The target is large ribosomal subunit protein uL24 from Francisella tularensis subsp. holarctica.

Target sequence: MNRLKKGDDVIVIAGKDKGRRGVVKSFAKGGSLVLVEGINIVKKHIKPNPNRGIEGGVVEKELPVDASNVAIFNPATEKADRVGYKFVDEKKVRYFKSNGELVDL

Starting minibinder sequence: DSEEERERIIEELIERLFRAVEQEDAEEFIRAIRELEDVSDNIAEVFEYVFDRAAEEGRGDIFMSYLEEYMELEQ

A model of the two together, with the target as the first chain:
């Protein structure tokens, strides 16, 4: 089960962007698709529109990727990691499985 | 076999997605994605393929707008 949330720092573990990091922007398909800032970038051609002040050109936009191709990034170990759940002071919190540190500070 | 039929359905849905972009029909685009969700494990690759085709004809912006709409509906 993918335990990622919007705003998580993730690293791509498979595919053309392997090794790149980004922040989760959104999910689709029940969490199996994830949109990650700076990942799976395509170029979008913008037509000039002088009436709206648009000069035109090429802009970059992200396409979603399979959630199985990304993992939470652990800043302490500088590696991909997994998310676990545990209780701290009667609250369910996320922790990095590699070193037990909390994901959310 | 059911695998060959599934592949034909996916190919038809890919063409429906592209046609929805051509005709600027956002509702049809979303409907086609919903059907694709049921039959394909490779939706991300479908999006890349359809985007490439749409961009070649100058419609990459339309595709991206409709994809963003789909992603927002999944919130």
């Amino acid at each position: 089960m993918n335990r990622l949330k919007k705003g998580d720092d993730v690293i791509v573990i498979a595919g053309k962007d392997k090794g790149r990091r980004g922040v989760v922007k959104s999910f689709a398909k029940g969490g199996s698709l994830v949109l990650v800032e700076g990942i799976n970038i395509v170029k979008k051609h913008i037509k000039p529109n002088p009436n709206r002040g648009i000069e035109g050109g090429v802009v970059e936009k992200e396409l979603p990727v399979d959630a199985s191709n990304v993992a939470i990034f652990n800043p302490a170990t500088e590696k991909a990691d997994r998310v676990g759940y545990k209780f701290v002071d009667e609250k369910k919190v996320r922790y990095f499985k590699s070193n037990g540190e909390l994901v959310d500070l | 076999d059911s695998e060959e039929e599934r592949e034909r359905i996916i190919e038809e849905l890919i063409e429906r997605l592209f046609r929805a972009v051509e005709q600027e029909d956002a509702e049809e685009f979303i409907r086609a994605i919903r059907e694709l969700e049921d039959v394909s494990d490779n939706i991300a690759e479908v999006f890349e393929y359809v985007f490439d085709r749409a961009a070649e004809e100058g419609r990459g912006d339309i595709f991206m707008s409709y994809l963003e709409e789909y992603m927002e509906l999944e919130q």

All structures and binding outcomes here are predicted by computation, and none has been measured.

## Trial 1

In the starting binder, Asp61 rests against target Lys44, while Asp41 grazes target Lys29 and Asp66, and Leu67 grazes target Leu63 and Pro64. Do the replacements D41Y, D61N and L67K damage the interface?

Yes, predicted binding suffers, and the starting design remains the current lead. The variant finds no reliable placement on the target. A charge beside nonpolar Leu63 and Pro64 may be costly, but any of the replacements could be responsible.

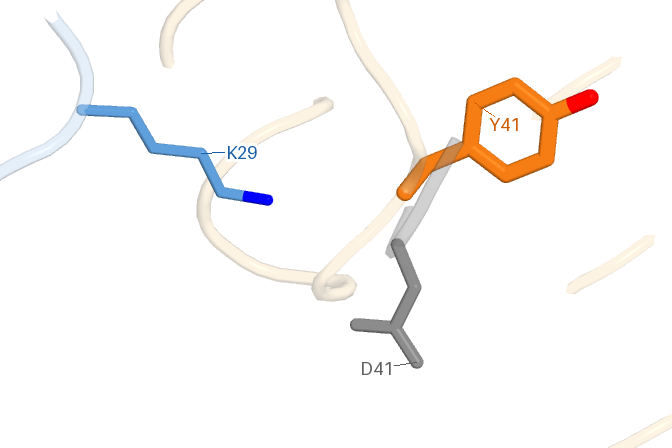
D41Y overlaid on the earlier pose, with the old side chain gray, the new one orange and target Lys29 blue. Each close-up shows one of several predicted models, with close polar atoms joined by dashes; the text counts only contacts that most of the models share.

## Trial 2

Binder Met64 lies against target Lys61 and Leu63. How does M64F affect the favourability of binding?

It is predicted to stay about the same, so the replacement is not kept. The ring retains both contacts and also reaches target Val42, suggesting that this spot accepts either hydrophobic side chain.

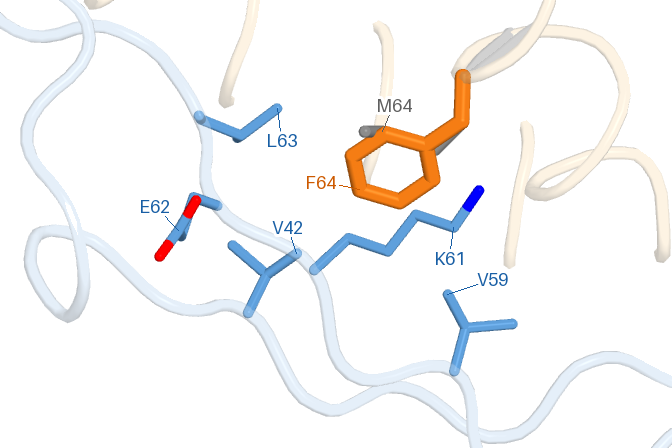
M64F in the new pose, with target Val42, Val59, Lys61, Glu62 and Leu63.

## Trial 3

Binder Ile43 touches target Lys29 and Leu33. At the binder's end, Glu74 meets target Ala28 and hydrogen-bonds to the Lys29 backbone, while Gln75 bonds to the backbone of target Phe27. Is combining I43Y, E74L and Q75D harmful or helpful?

Harmful, according to the prediction, which yields no trustworthy complex. Leucine's side chain cannot hydrogen-bond and aspartate is shorter than glutamine, so lost bonds to the target backbone may contribute.

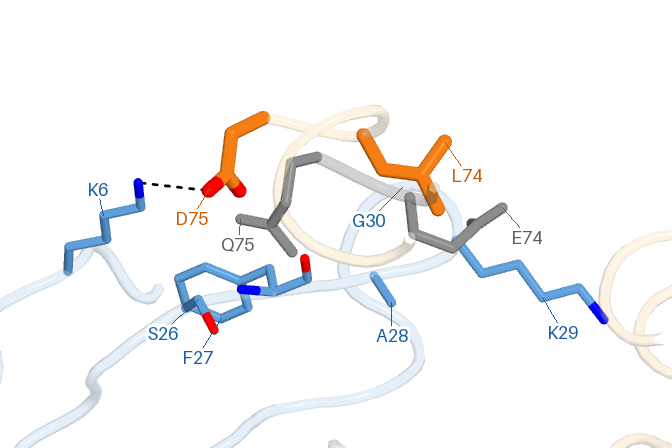
E74L and Q75D near target Lys6 and the stretch from Ser26 to Gly30.

## Trial 4

Binder Asp61 contacts target Lys44, Leu67 brushes target Leu63 and Pro64, and Glu68 just reaches target Lys61. Would D61P, L67F and E68N weaken the interface?

Yes, binding is expected to suffer, and the variant's position is uncertain. Proline and asparagine both tend to destabilize helices and could unsettle the binder's fourth helix, although neither is tested alone.

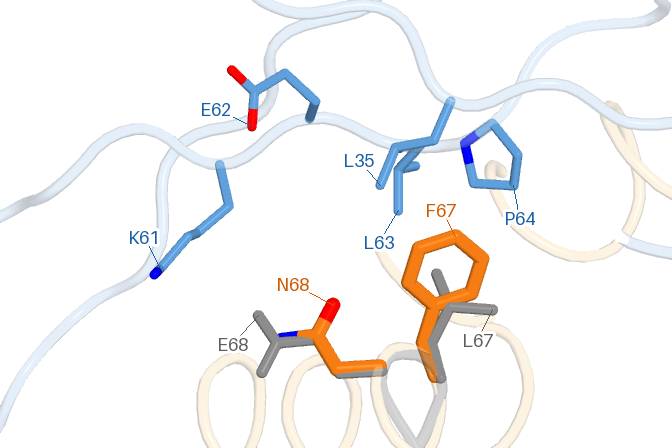
L67F and E68N overlaid on the earlier pose, near target Leu35, Lys61, Leu63 and Pro64.

## Trial 5

Binder Ala44 touches target Val65, Asp61 meets target Lys44, and Phe63 skims target Leu63. Binder Met71 sits against target Phe27, Ala28 and Pro64. What happens to the favourability of binding with A44H, D61E, F63V and M71F?

It goes down in the prediction. With four simultaneous replacements and no dependable bound structure, the contacts cannot say which is responsible.

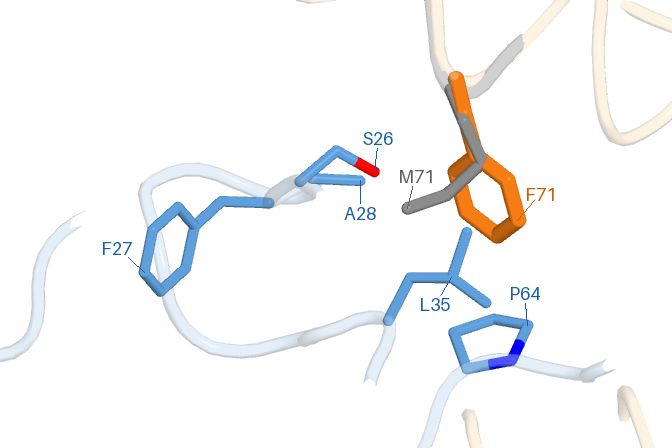
M71F overlaid on the earlier pose, with target Ser26, Phe27, Ala28, Leu35 and Pro64.

## Trial 6

Binder Met71, which contacts target Phe27, Ala28 and Pro64, now changes alone. Does M71Y hurt or help?

It apparently hurts: modelled binding is worse, and no convincing arrangement emerges. This patch is largely nonpolar, so tyrosine's hydroxyl may lack either room or a hydrogen-bond partner.

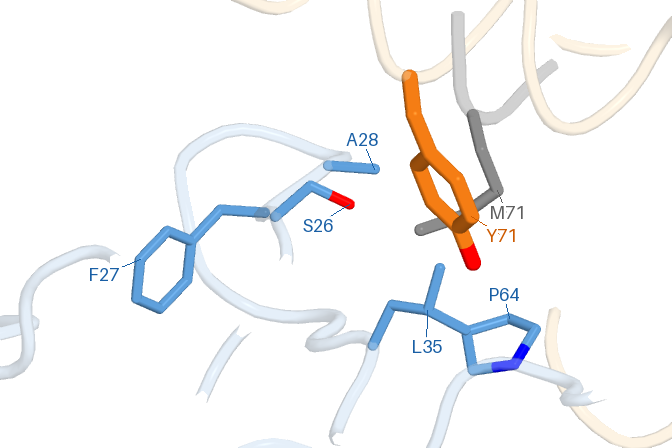
M71Y beside target Ser26, Phe27, Ala28, Leu35 and Pro64.

## Trial 7

On the binder's third helix, Ala44 touches target Val65, and Glu48 hydrogen-bonds to target Asn40 and leans on Leu63. Binder Tyr49 has no steady partner, while Phe51 covers target Val42 and Lys43. Do A44V, E48Q, Y49R and F51E damage the interface?

Yes, computed binding worsens, with no well-defined complex. One suspect among the four is F51E, which puts a charge where a ring shielded the target's hydrophobic Val42.

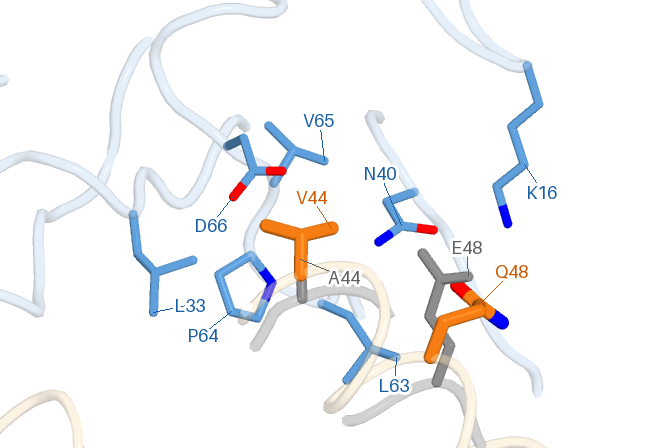
A44V and E48Q overlaid on the earlier pose, near target Lys16, Asn40, Leu63 and Val65.

## Trial 8

Binder Ser65, on the fourth helix, makes no lasting contact with the target. How does the favourability of binding respond to S65F?

It is predicted to fall, and the binder can no longer be placed with confidence. The contacts do not explain this, since serine had no steady one to lose.

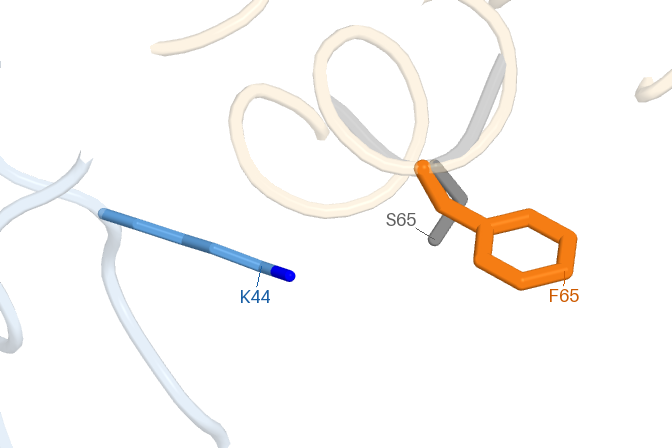
S65F overlaid on the earlier pose, with target Lys44.

## Trial 9

The binder's small Ala44 touches only target Val65. Is A44I harmful or helpful?

Neither, apparently: predicted binding is about level, and the replacement is dropped. Isoleucine reaches target Leu33, Pro64, Val65 and Asp66, and binder Met71 gains target Leu33, Val34 and Leu35. However, hydrogen bonds to target Lys29, Asn40 and Phe27 disappear, which may cancel the benefit of the extra packing.

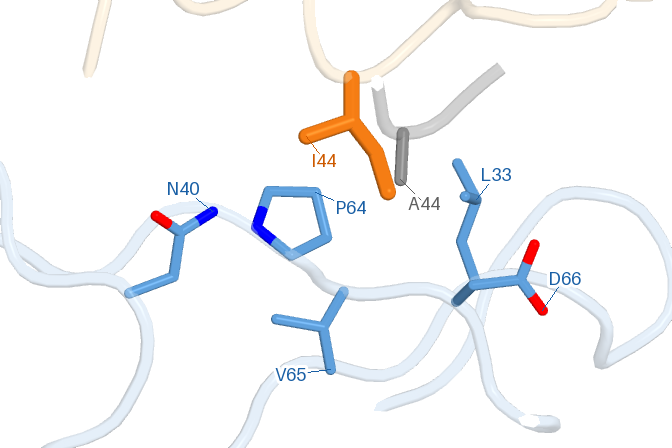
A44I among target Leu33, Asn40, Pro64, Val65 and Asp66.

## Trial 10

In the current lead, still the starting design, Met71 lies against target Phe27, Ala28 and Pro64. Does M71F by itself damage the interface?

No, predicted binding improves greatly, and this variant becomes the current lead. Phenylalanine keeps those contacts and adds target Ser26 and Leu35. A rigid, nonpolar ring probably fills the patch better than methionine, without the burden of tyrosine's hydroxyl. In trial 5, the accompanying replacements evidently masked this benefit.

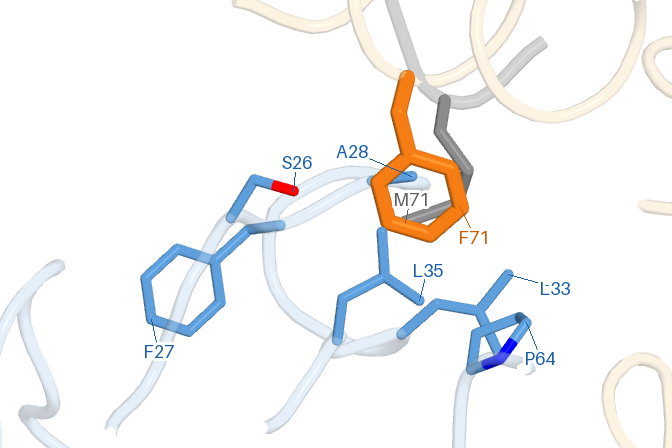
M71F with target Ser26, Phe27, Ala28, Leu33, Leu35 and Pro64.

## Trial 11

Binder Leu17 has no steady target contact. Binder Glu37 meets target Lys29, Ala44 meets target Val65, and Met64 meets target Lys61 and Leu63. How do L17M, E37A, A44V and M64F affect the favourability of binding?

It goes up in the prediction, and all four enter the current lead. Binder Met17 stays out of contact, Ala37 still touches target Lys29, Val44 adds target Pro64, and Phe64 adds target Val42 and Glu62.

Elsewhere in the binder, Phe47 gains target Leu33, Phe63 settles onto target Leu63, and Glu48 forms a salt bridge with target Lys16, while Ile43 loses target Lys29. Broader hydrophobic packing is a plausible cause, but no single replacement can take the credit.

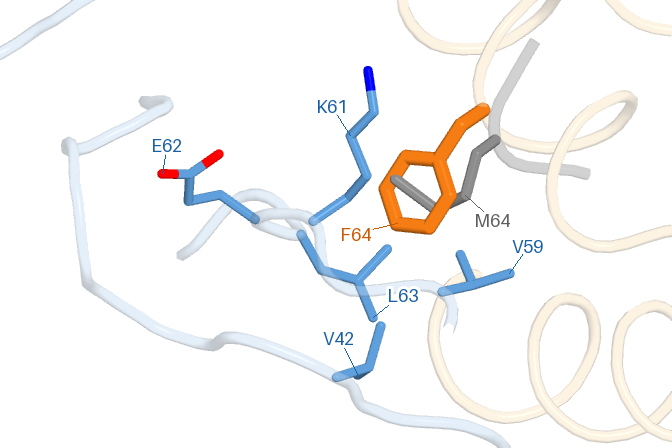
M64F with target Val42, Val59, Lys61, Glu62 and Leu63.

## Trial 12

Binder Glu22 has no stable partner on the target, whereas Glu48 engages target Lys16, Asn40 and Leu63. Binder Phe71 covers target Ser26, Phe27, Ala28, Leu35 and Pro64. Are E22R, E48K and F71M together harmful or helpful?

Very harmful, by the prediction. Binder Arg22 makes no steady contact, and Met71 gives up target Ser26 and Leu35. Binder Lys48 loses the salt bridge and hydrogen bond, only grazing target Val42 and Leu63. Weakening two parts of the interface at once probably accounts for the large drop.

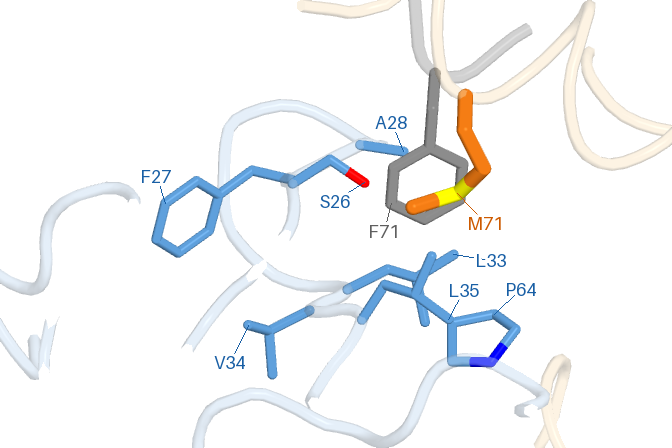
F71M near target Ser26, Phe27, Ala28, Leu35 and Pro64.

## Trial 13

In the current lead, Asp52 lies against target Lys44 and forms a salt bridge with it, Leu67 touches target Pro64, and Phe71 occupies the patch around target Phe27. Would D52M, L67V and F71W impair the interface?

Yes, binding is expected to suffer badly, and no credible docking remains. Methionine cannot form the salt bridge, valine has less reach than leucine, and tryptophan may be too bulky. Their separate effects are unknown.

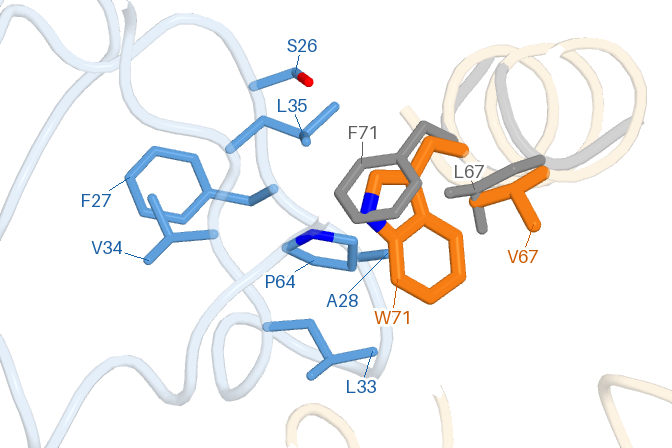
F71W and L67V overlaid on the earlier pose, near target Phe27, Ala28, Leu35 and Pro64.

## Trial 14

Binder Glu48 forms a salt bridge with target Lys16, hydrogen-bonds to Asn40 and rests on Leu63. Binder Glu22 and Glu56 lack steady target contacts. How does the favourability of binding change with E22R, E48H and E56D?

It is computed to rise, and all three join the current lead. Binder His48 keeps the hydrogen bond and the packing but forms no salt bridge, so that bridge appears dispensable. Binder Arg22 and Asp56 remain out of contact. The contacts leave the gain unexplained.

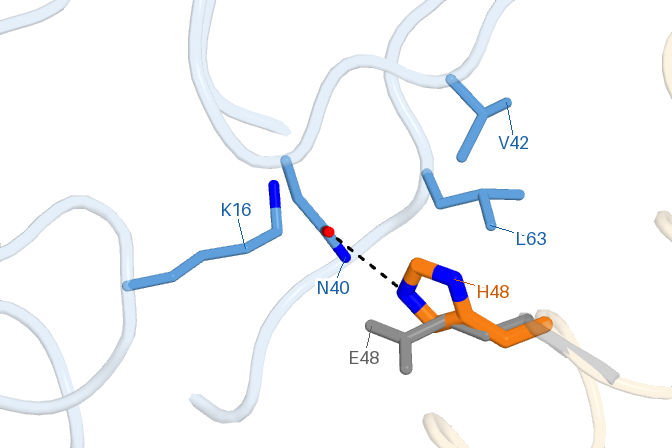
E48H with target Lys16, Asn40, Val42 and Leu63.

## Trial 15

Binder Phe71 now touches target Ser26, Phe27, Ala28, Leu33, Leu35 and Pro64. Is F71M alone harmful or helpful?

Harmful, the prediction indicates, so phenylalanine stays. Methionine loses both target leucines. Binder Phe47 picks up target Leu63 and Gln75 picks up target Ser26, but these apparently do not compensate. This supports the inference that the ring's reach across the hydrophobic patch matters.

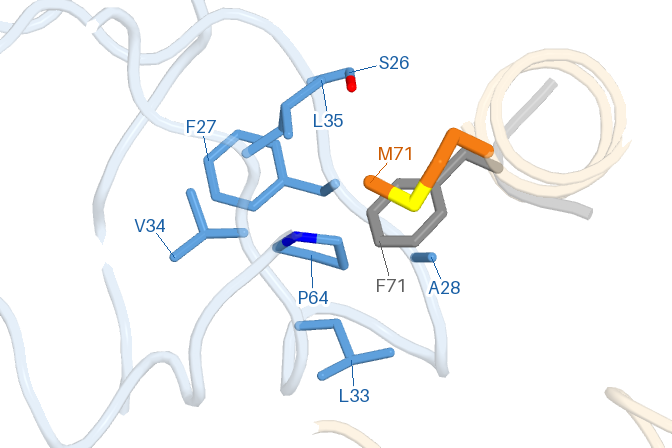
F71M beside target Phe27, Ala28, Leu33, Leu35 and Pro64.

## Trial 16

Binder Ser40, in a loop, hydrogen-bonds through its backbone to target Lys29, while binder Ile33 and Ser65 have no persistent target contact. Do I33V, S40T and S65V damage the interface?

No, predicted binding holds about level, and the current lead is unchanged. Neither valine engages the target, and binder Thr40 only brushes target Lys29, suggesting that this hydrogen bond is not essential.

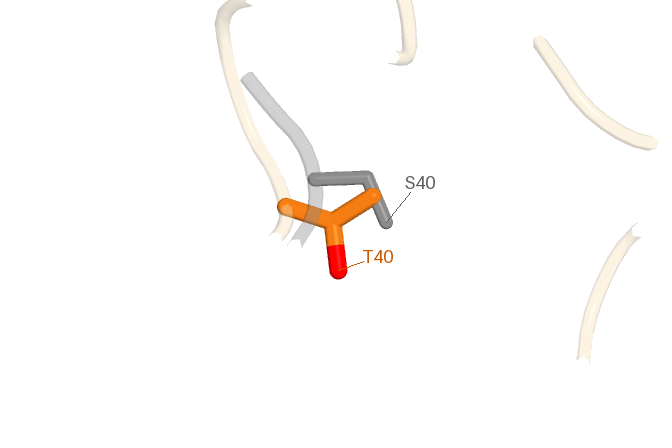
S40T, with no target residue near enough to be drawn.

## What this target wants

The best design overall comes from trial 14 and is predicted to bind far better than the start. It carries L17M, E22R, E37A, A44V, E48H, E56D, M64F and M71F.

Final sequence: DSEEERERIIEELIERMFRAVRQEDAEEFIRAIRELADVSDNIVEVFHYVFDRAADEGRGDIFFSYLEEYFELEQ

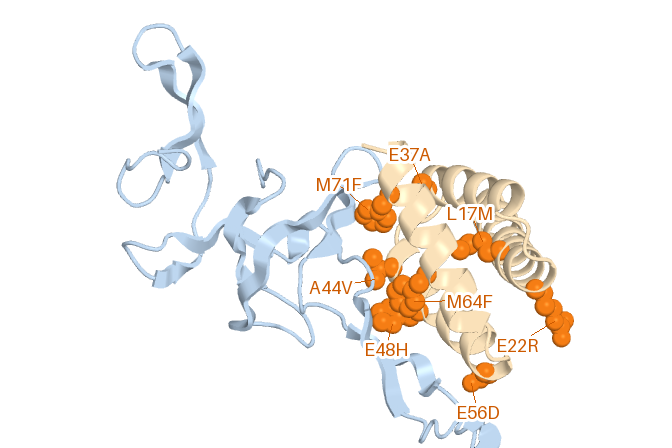
The final complex, with the target pale blue, the binder pale orange and side chains that differ from the start as orange spheres.

The predictions favor hydrophobic packing by the binder's third and fourth helices. The clearest preference is phenylalanine at binder position 71, against target Ser26, Phe27, Ala28, Leu33, Leu35 and Pro64. Methionine and tyrosine do worse there, and tryptophan appears only in a much poorer combination.

Binder Phe47, Phe51, Phe63 and Phe64 extend the packing over target Leu33, Val42, Leu63 and Pro64, although methionine serves about as well at position 64 when compared alone. Binder position 44, facing target Val65, accepts alanine or isoleucine, and holds valine in the best design.

Among polar contacts, the favored designs keep a hydrogen bond from binder position 48 to target Asn40, using histidine or glutamate. They also retain binder Glu74 and Gln75, which bond to the target backbone, and Asp61 against target Lys44.

On the weaker evidence of combined replacements, the predictions discourage lysine at binder position 48, charges at 51 and 67, proline in the fourth helix, and replacing the hydrogen-bonding pair at 74 and 75. Phenylalanine at binder position 65 is disfavored on its own, so even a position without steady target contact needs care.